# Fitting a minibinder to ribonuclease VapC

An arginine on one helix of the target, the bacterial ribonuclease VapC, meets side chains from two helices of our 89-residue starting binder. All structures and binding effects here are model predictions, and experiments could differ.

Target sequence: MVLVDTSIWIDFLQHPASQHADRLEDLIREHNRATVCGIILQEVLQGIRDRRSYTAAKERLTNLPYLDMNMQVYLEAASLYRSLRAQGITVPSADTSIAALAILNRIPLYTRDRHFGVIAELGGLVLYS

Starting binder: SLEEVGEKYKKLLQEAKSEEEYEKIREKFKKALKEELERELEEIDRRGRGDDEGDEERRDLIKEYARVKLLVLALDAAQHRIREREERQ

Computed backbone of the complex, before any changes:
Amino acid sequence: MVLVDTSIWIDFLQHPASQHADRLEDLIREHNRATVCGIILQEVLQGIRDRRSYTAAKERLTNLPYLDMNMQVYLEAASLYRSLRAQGITVPSADTSIAALAILNRIPLYTRDRHFGVIAELGGLVLYS
Amino acid sequence: SLEEVGEKYKKLLQEAKSEEEYEKIREKFKKALKEELERELEEIDRRGRGDDEGDEERRDLIKEYARVKLLVLALDAAQHRIREREERQ
């Protein structure tokens, strides 16, 4: 299983003929290995203005395996955020929440957002390659 | 058109009778859809439209390409369920 970040979904929608889009398609096609969470669903869908594109994305994304947030995920997210702040680094709260979810579920995160590279340097987060 | 390629291959994929046939058609779909996108983009360029209308046409085409890919990805999930039923026999 791979948690697929907002940046990969946006890349698929904006550059659907790209190598990254092909890799995402393969993850979904080969044993449904792509997962999402609520933050990712919201960030992707809220950015789609075209009605036909919104409907298609909503249908596909809501039929993927879904990972719920819980108290332990947010506690881990807070710990990650505090560790980065102790080093003088600030990343969005959404990014630490997504990273915490991947860590606690022991799955890699597929992303193009450099913030997750910084988070991965703390250890625990595995980036999909 | 991209929509016509999508409809053609959706029907072929739904009618596939084996995993091997499904995968063969799926690879053909990937190539056919990409080739159709390239053909339609070249047509926009051939008409010489370097203005806002040409840019909008390219954006709409990219959106349609993404939409067709999402549609076919839904069929892959349905195909997995069919194979699981057959394997339980």

That arginine, R29, forms salt bridges with E23 and E27 on binder helix 2. Binder helix 3 runs across target F12, P16, A56 and R60. Each variant is compared with the parent sequence, meaning the best design so far.

## Along helices 2 and 3

Problem: How do A66G and R67Y together alter the predicted interaction?

Solution: It is diminished, and the parent sequence stays. On helix 3, A66 rests on target P16, and R67 lies against target A56 and the like-charged R52. The variant has no reliable placement, so its contacts are unknown. Glycine may weaken the helix, but neither change is tested alone.

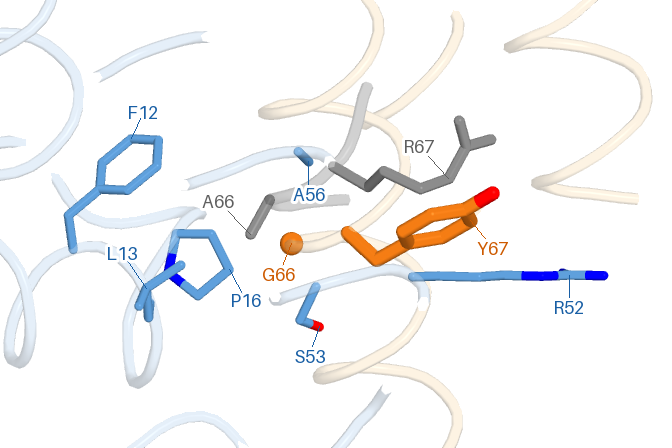
A66G and R67Y near target P16, R52 and A56, with old side chains gray, new ones orange and target residues blue. Dashes in these pictures mark polar contacts in a single prediction; the text follows the consensus of the predictions, so the two can differ.

Problem: If R26W and A77Q were the only differences from the parent sequence, would predicted binding remain the same?

Solution: No, it would increase, and both changes are carried forward. Binder R26 pairs with target E25 but crowds the positive R29. W26 still lies against R29, plausibly without the repulsion. On helix 3, A77 only grazes target R60, whereas Q77 hydrogen-bonds to both R60 and N32. Either change could be responsible.

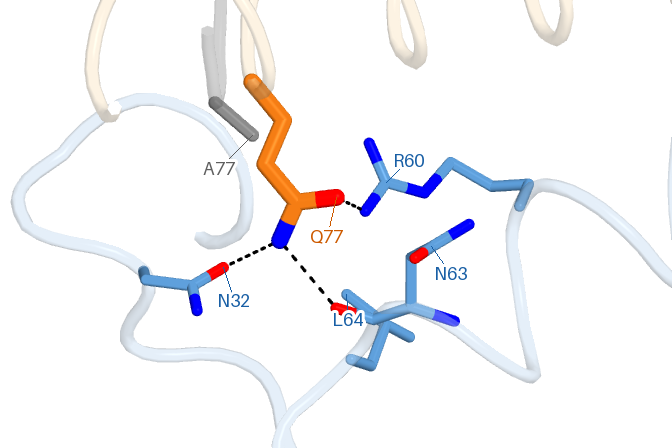
A77Q beside target N32 and R60.

Problem: Do K69L and L70F favor predicted binding or disfavor it?

Solution: They strongly disfavor it and are dropped. Binder K69 forms salt bridges with target D22 and E25, while L70 nestles among target F12, A56, A57 and R60. Leucine cannot make those bridges and phenylalanine may be too bulky, though the variant's position is too uncertain to tell.

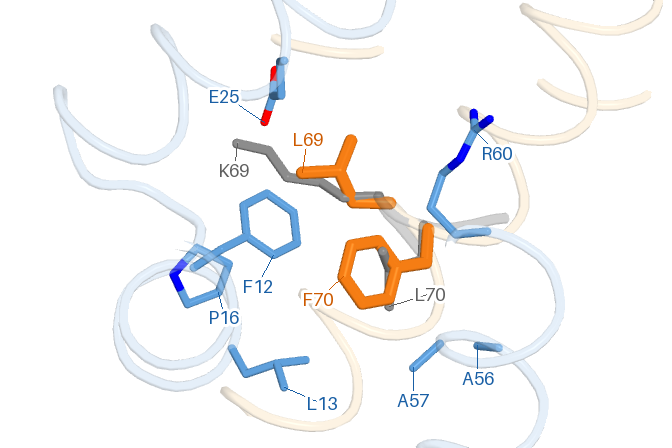
K69L and L70F near target F12, E25 and R60.

Problem: Would you expect K30H and R67N to loosen the binder's hold?

Solution: Yes, the modelled hold loosens, so the parent sequence stands. On helix 2, K30 brushes target E25, and H30 hydrogen-bonds to target D22. Binder N67 hydrogen-bonds to target S53 but gives up the salt bridge from R67 to target D50. The new bonds may not repay that loss.

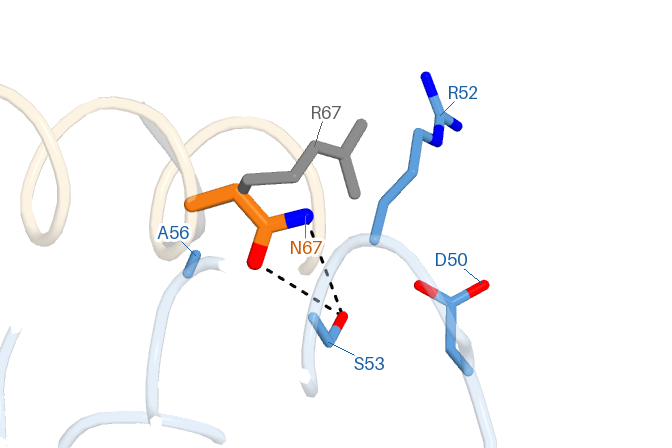
R67N among target D50, R52, S53 and A56.

Problem: Does the variant with K34R and K69R retain less predicted affinity than the parent sequence?

Solution: No, it holds more, and becomes the parent sequence. Binder K34 only skims target A17, while K69 has its bridges to target D22 and E25. Neither new arginine keeps a steady contact. Instead, binder W26 gains a hydrogen bond to E25 and binder K30 a salt bridge, so the benefit may be indirect.

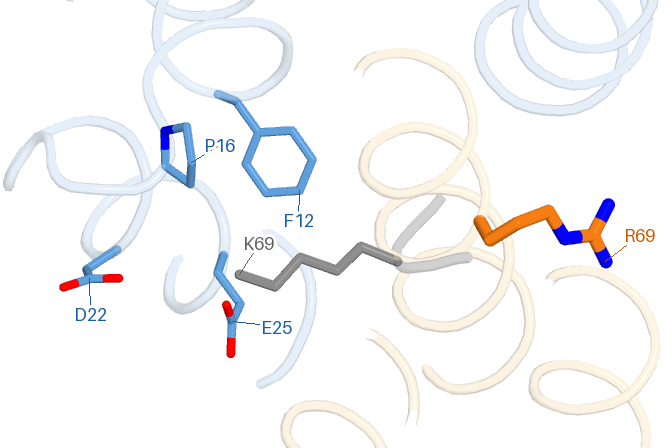
K69R with target F12, P16, D22 and E25.

Problem: What is your best estimate of whether E38H strengthens, weakens or preserves binding?

Solution: It weakens it, by this estimate, and is discarded. Position 38 on helix 2 has no stable target contact with either side chain. The binder shifts and its A66 meets target L13, but the contacts do not explain the decline.

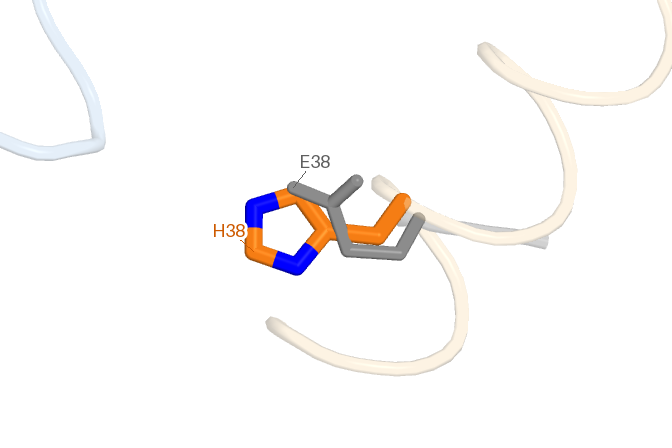
E38H, with the old binder laid onto the new pose and no target residue close enough to draw.

## The second half of helix 3 and other positions

Problem: How does L75I alter the predicted interaction?

Solution: It is enhanced, and I75 joins the parent sequence. Binder L75 has no lasting contact, whereas I75 sits against target R60 and L64. Binder V68, A78 and Q79 also gain contacts, with target A56, N32 and the N63 backbone respectively. Isoleucine branches closer to the backbone, a shape that seems to seat the helix better.

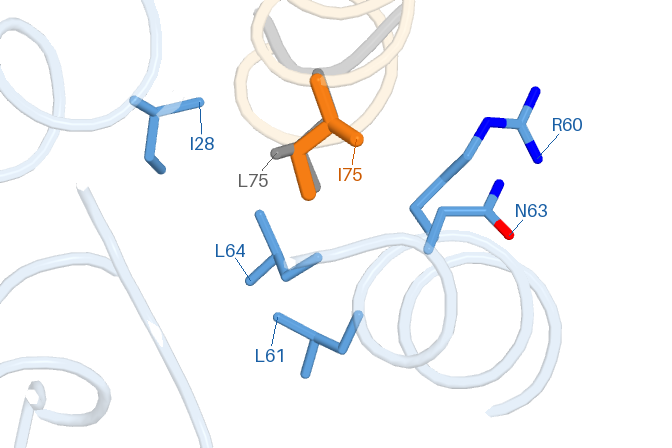
L75I beside target R60 and L64.

Problem: With K63A and H80R as the only differences, would predicted binding remain the same?

Solution: No, it would decrease, and neither is kept. Binder K63 and H80 make no steady contacts in the parent sequence. In a different pose, A63 grazes target S53 and R80 hydrogen-bonds to the backbone of target R29, bringing two positive charges close together.

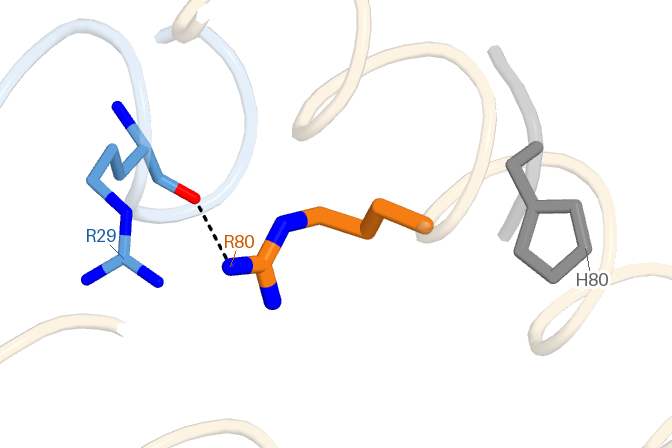
H80R near target R29, with the old binder laid onto the new pose.

Problem: Does H80R alone favor predicted binding or disfavor it?

Solution: It disfavors it heavily, so H80 stays. Where the histidine has no regular partner, the longer arginine lies against target R29 and bonds to its backbone. The pose changes again, suggesting that this contact comes at the expense of a better arrangement.

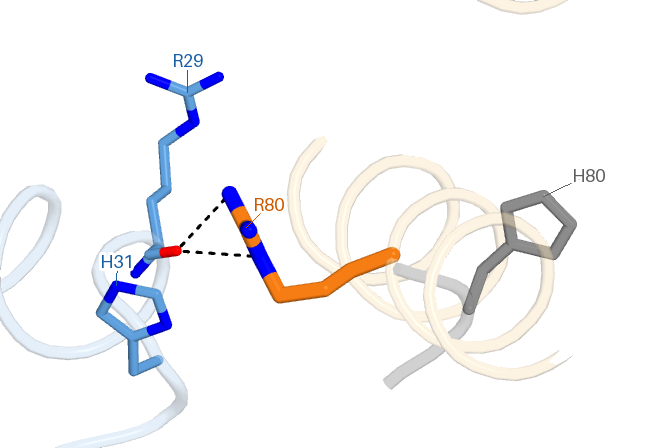
H80R near target R29 and H31.

Problem: Would you expect G6A and A74G to loosen the binder's hold?

Solution: Yes, the computed hold loosens greatly, and both are dropped. Position 6 on helix 1 stays clear of the target. Binder A74 lightly touches target I28 and R29, but G74 reaches only I28, and binder A78 moves from target N32 to R29. Glycine may unsettle helix 3, though its effect is not isolated.

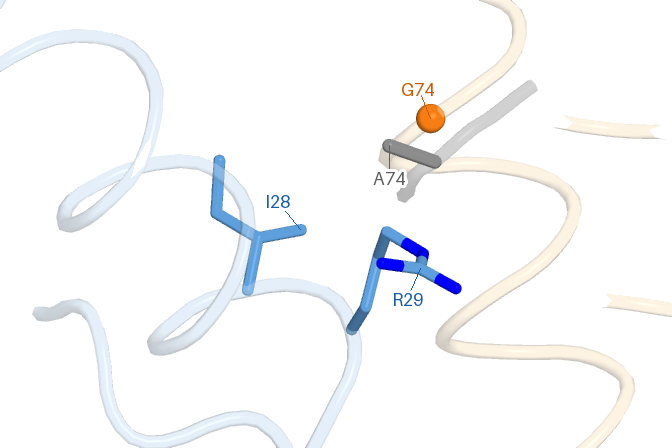
A74G beside target I28 and R29.

Problem: Does the K63A variant retain less predicted affinity than the parent sequence?

Solution: Yes, it retains less, so K63 remains. The lysine has no persistent contact, and the alanine just reaches target S53 in an altered pose. A long charged side chain may help orient helix 3, but the contacts give no clear cause.

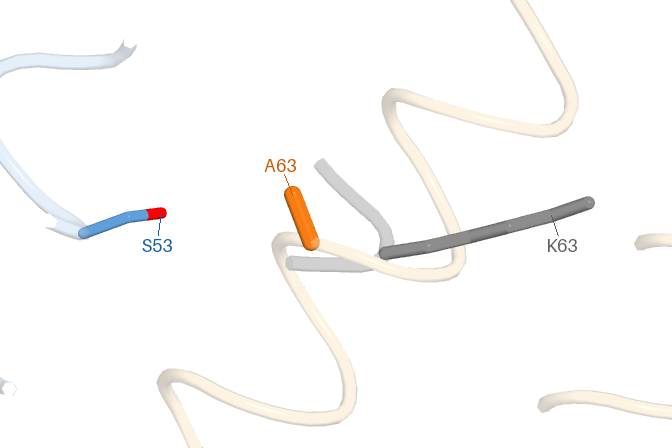
K63A near target S53.

## Helix 1, helix 2 and the flanks of the site

Problem: Would you estimate that Q14R strengthens, weakens or preserves binding?

Solution: It weakens it considerably, by this estimate, and is set aside. Neither side chain at this helix 1 position engages the target, yet the binder docks differently. The contacts leave this unexplained.

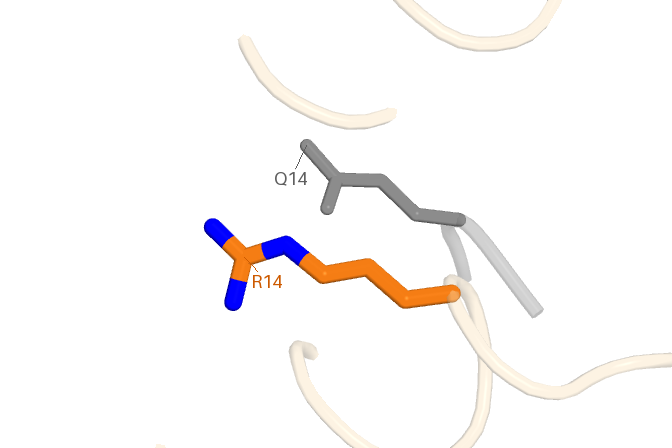
Q14R, with no target residue close enough to draw.

Problem: How do Y22F and K30S alter the predicted interaction?

Solution: It is greatly diminished, and the parent sequence stands. The pose changes, and binder F22 brushes target R29 where Y22 has no steady contact. Short, neutral S30 scarcely reaches target E25, forfeiting the salt bridge made by K30. That loss may contribute.

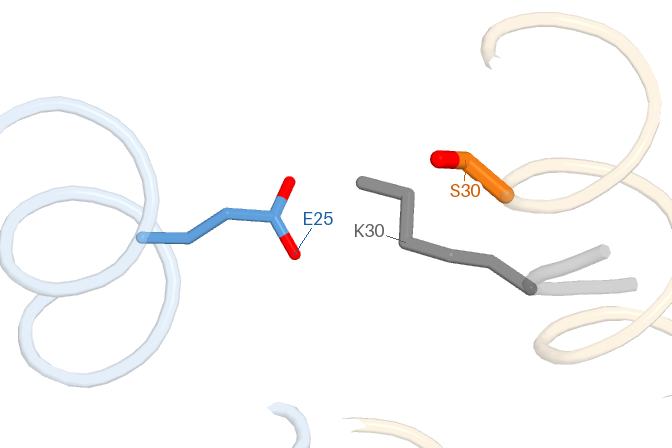
K30S beside target E25.

Problem: If H80R and I82R were the only differences, would predicted binding remain the same?

Solution: Yes, roughly, so the parent sequence is retained. Binder I82 rests on target N32, which R82 only grazes, and binder R85 loses its hydrogen bond to target H31. Here R80, like H80, has no stable contact. Its staying off target R29 may explain why it is tolerated this time.

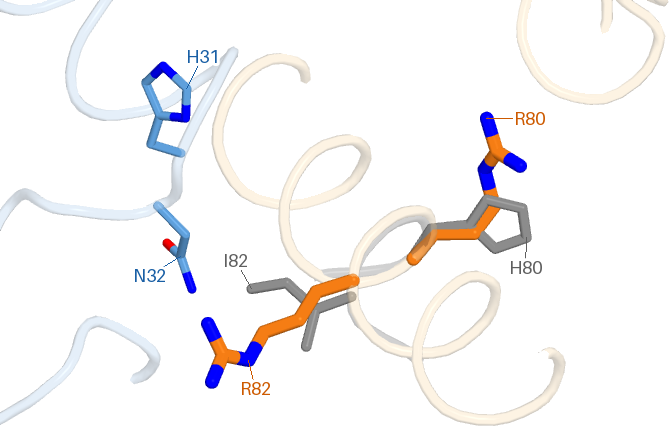
H80R and I82R near target H31 and N32.

Problem: Do K30R and I75H favor predicted binding or disfavor it?

Solution: They disfavor it and are not kept. Binder K30 bridges to target E25. In a new pose, R30 adds bridges to target D22 and D26 but approaches the positive R29. Binder H75 loses the packing that I75 has on target R60 and L64. Extra salt bridges apparently cannot offset the other differences.

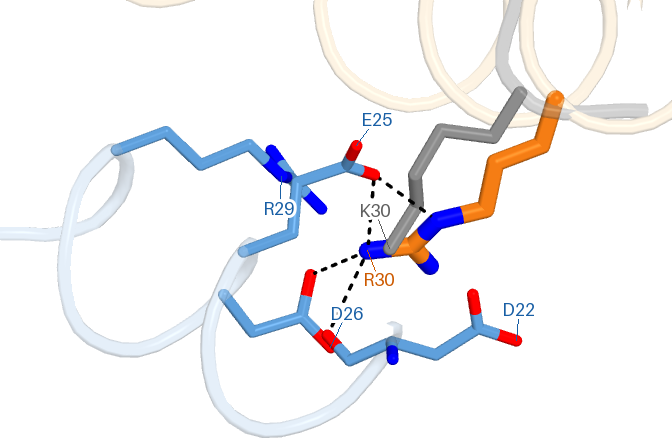
K30R among target D22, E25, D26 and R29, with the old binder laid onto the new pose.

Problem: Would you expect L37Y and A74G to loosen the binder's hold?

Solution: Yes, the predicted hold loosens sharply, and the parent sequence stays. Position 37 on helix 2 has no steady target contact either way. Unlike A74, G74 touches only target I28, and binder A78 again leaves target N32. The repeated pattern points toward the glycine, although it is never tested alone.

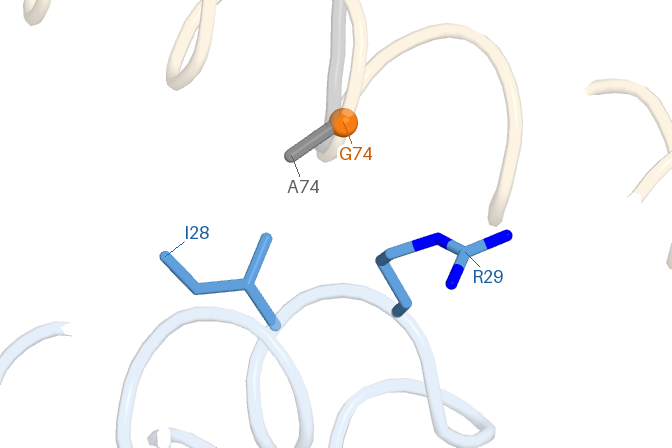
A74G beside target I28 and R29.

## The whole interface

The best design carries R26W, K34R, K69R, L75I and A77Q. It is predicted to bind far better than the start, with a confidently modelled interface.

Final binder: SLEEVGEKYKKLLQEAKSEEEYEKIWEKFKKALREELERELEEIDRRGRGDDEGDEERRDLIKEYARVRLLVLAIDQAQHRIREREERQ

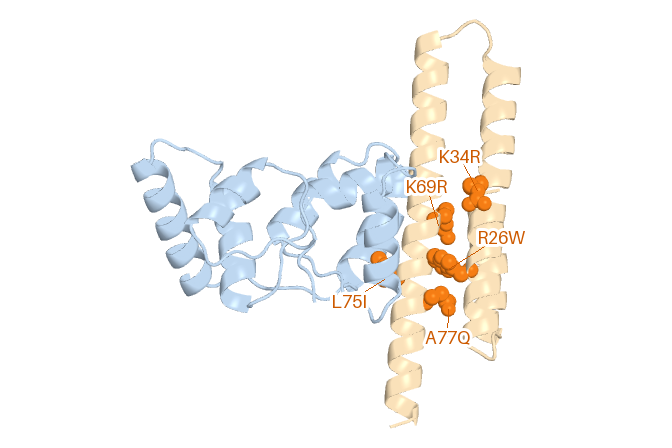
The final complex, with the target pale blue, the binder pale orange and side chains that differ from the start as orange spheres.

On helix 2, the predictions favor an acid, an aromatic ring and a lysine around target E25 and R29. Binder E23 pairs with R29, W26 lies against both, and K30 pairs with E25.

On helix 3, they favor mostly nonpolar packing. Binder R67, L70 and L71 cover target F12, V68 meets target A56, and V72 and I75 rest on target R60. Isoleucine at 75 has the clearest support, since that change is made alone. Polar groups complete the surface: binder D76 pairs with target R60, while Q79 and R85 hydrogen-bond to the target's N63 backbone and H31 respectively.

The predictions argue against an arginine at 80 that reaches target R29, against alanine at 63 and, less directly, against glycine in helix 3. They also favor keeping binder Q14 and E38, even though neither makes a steady contact with the target.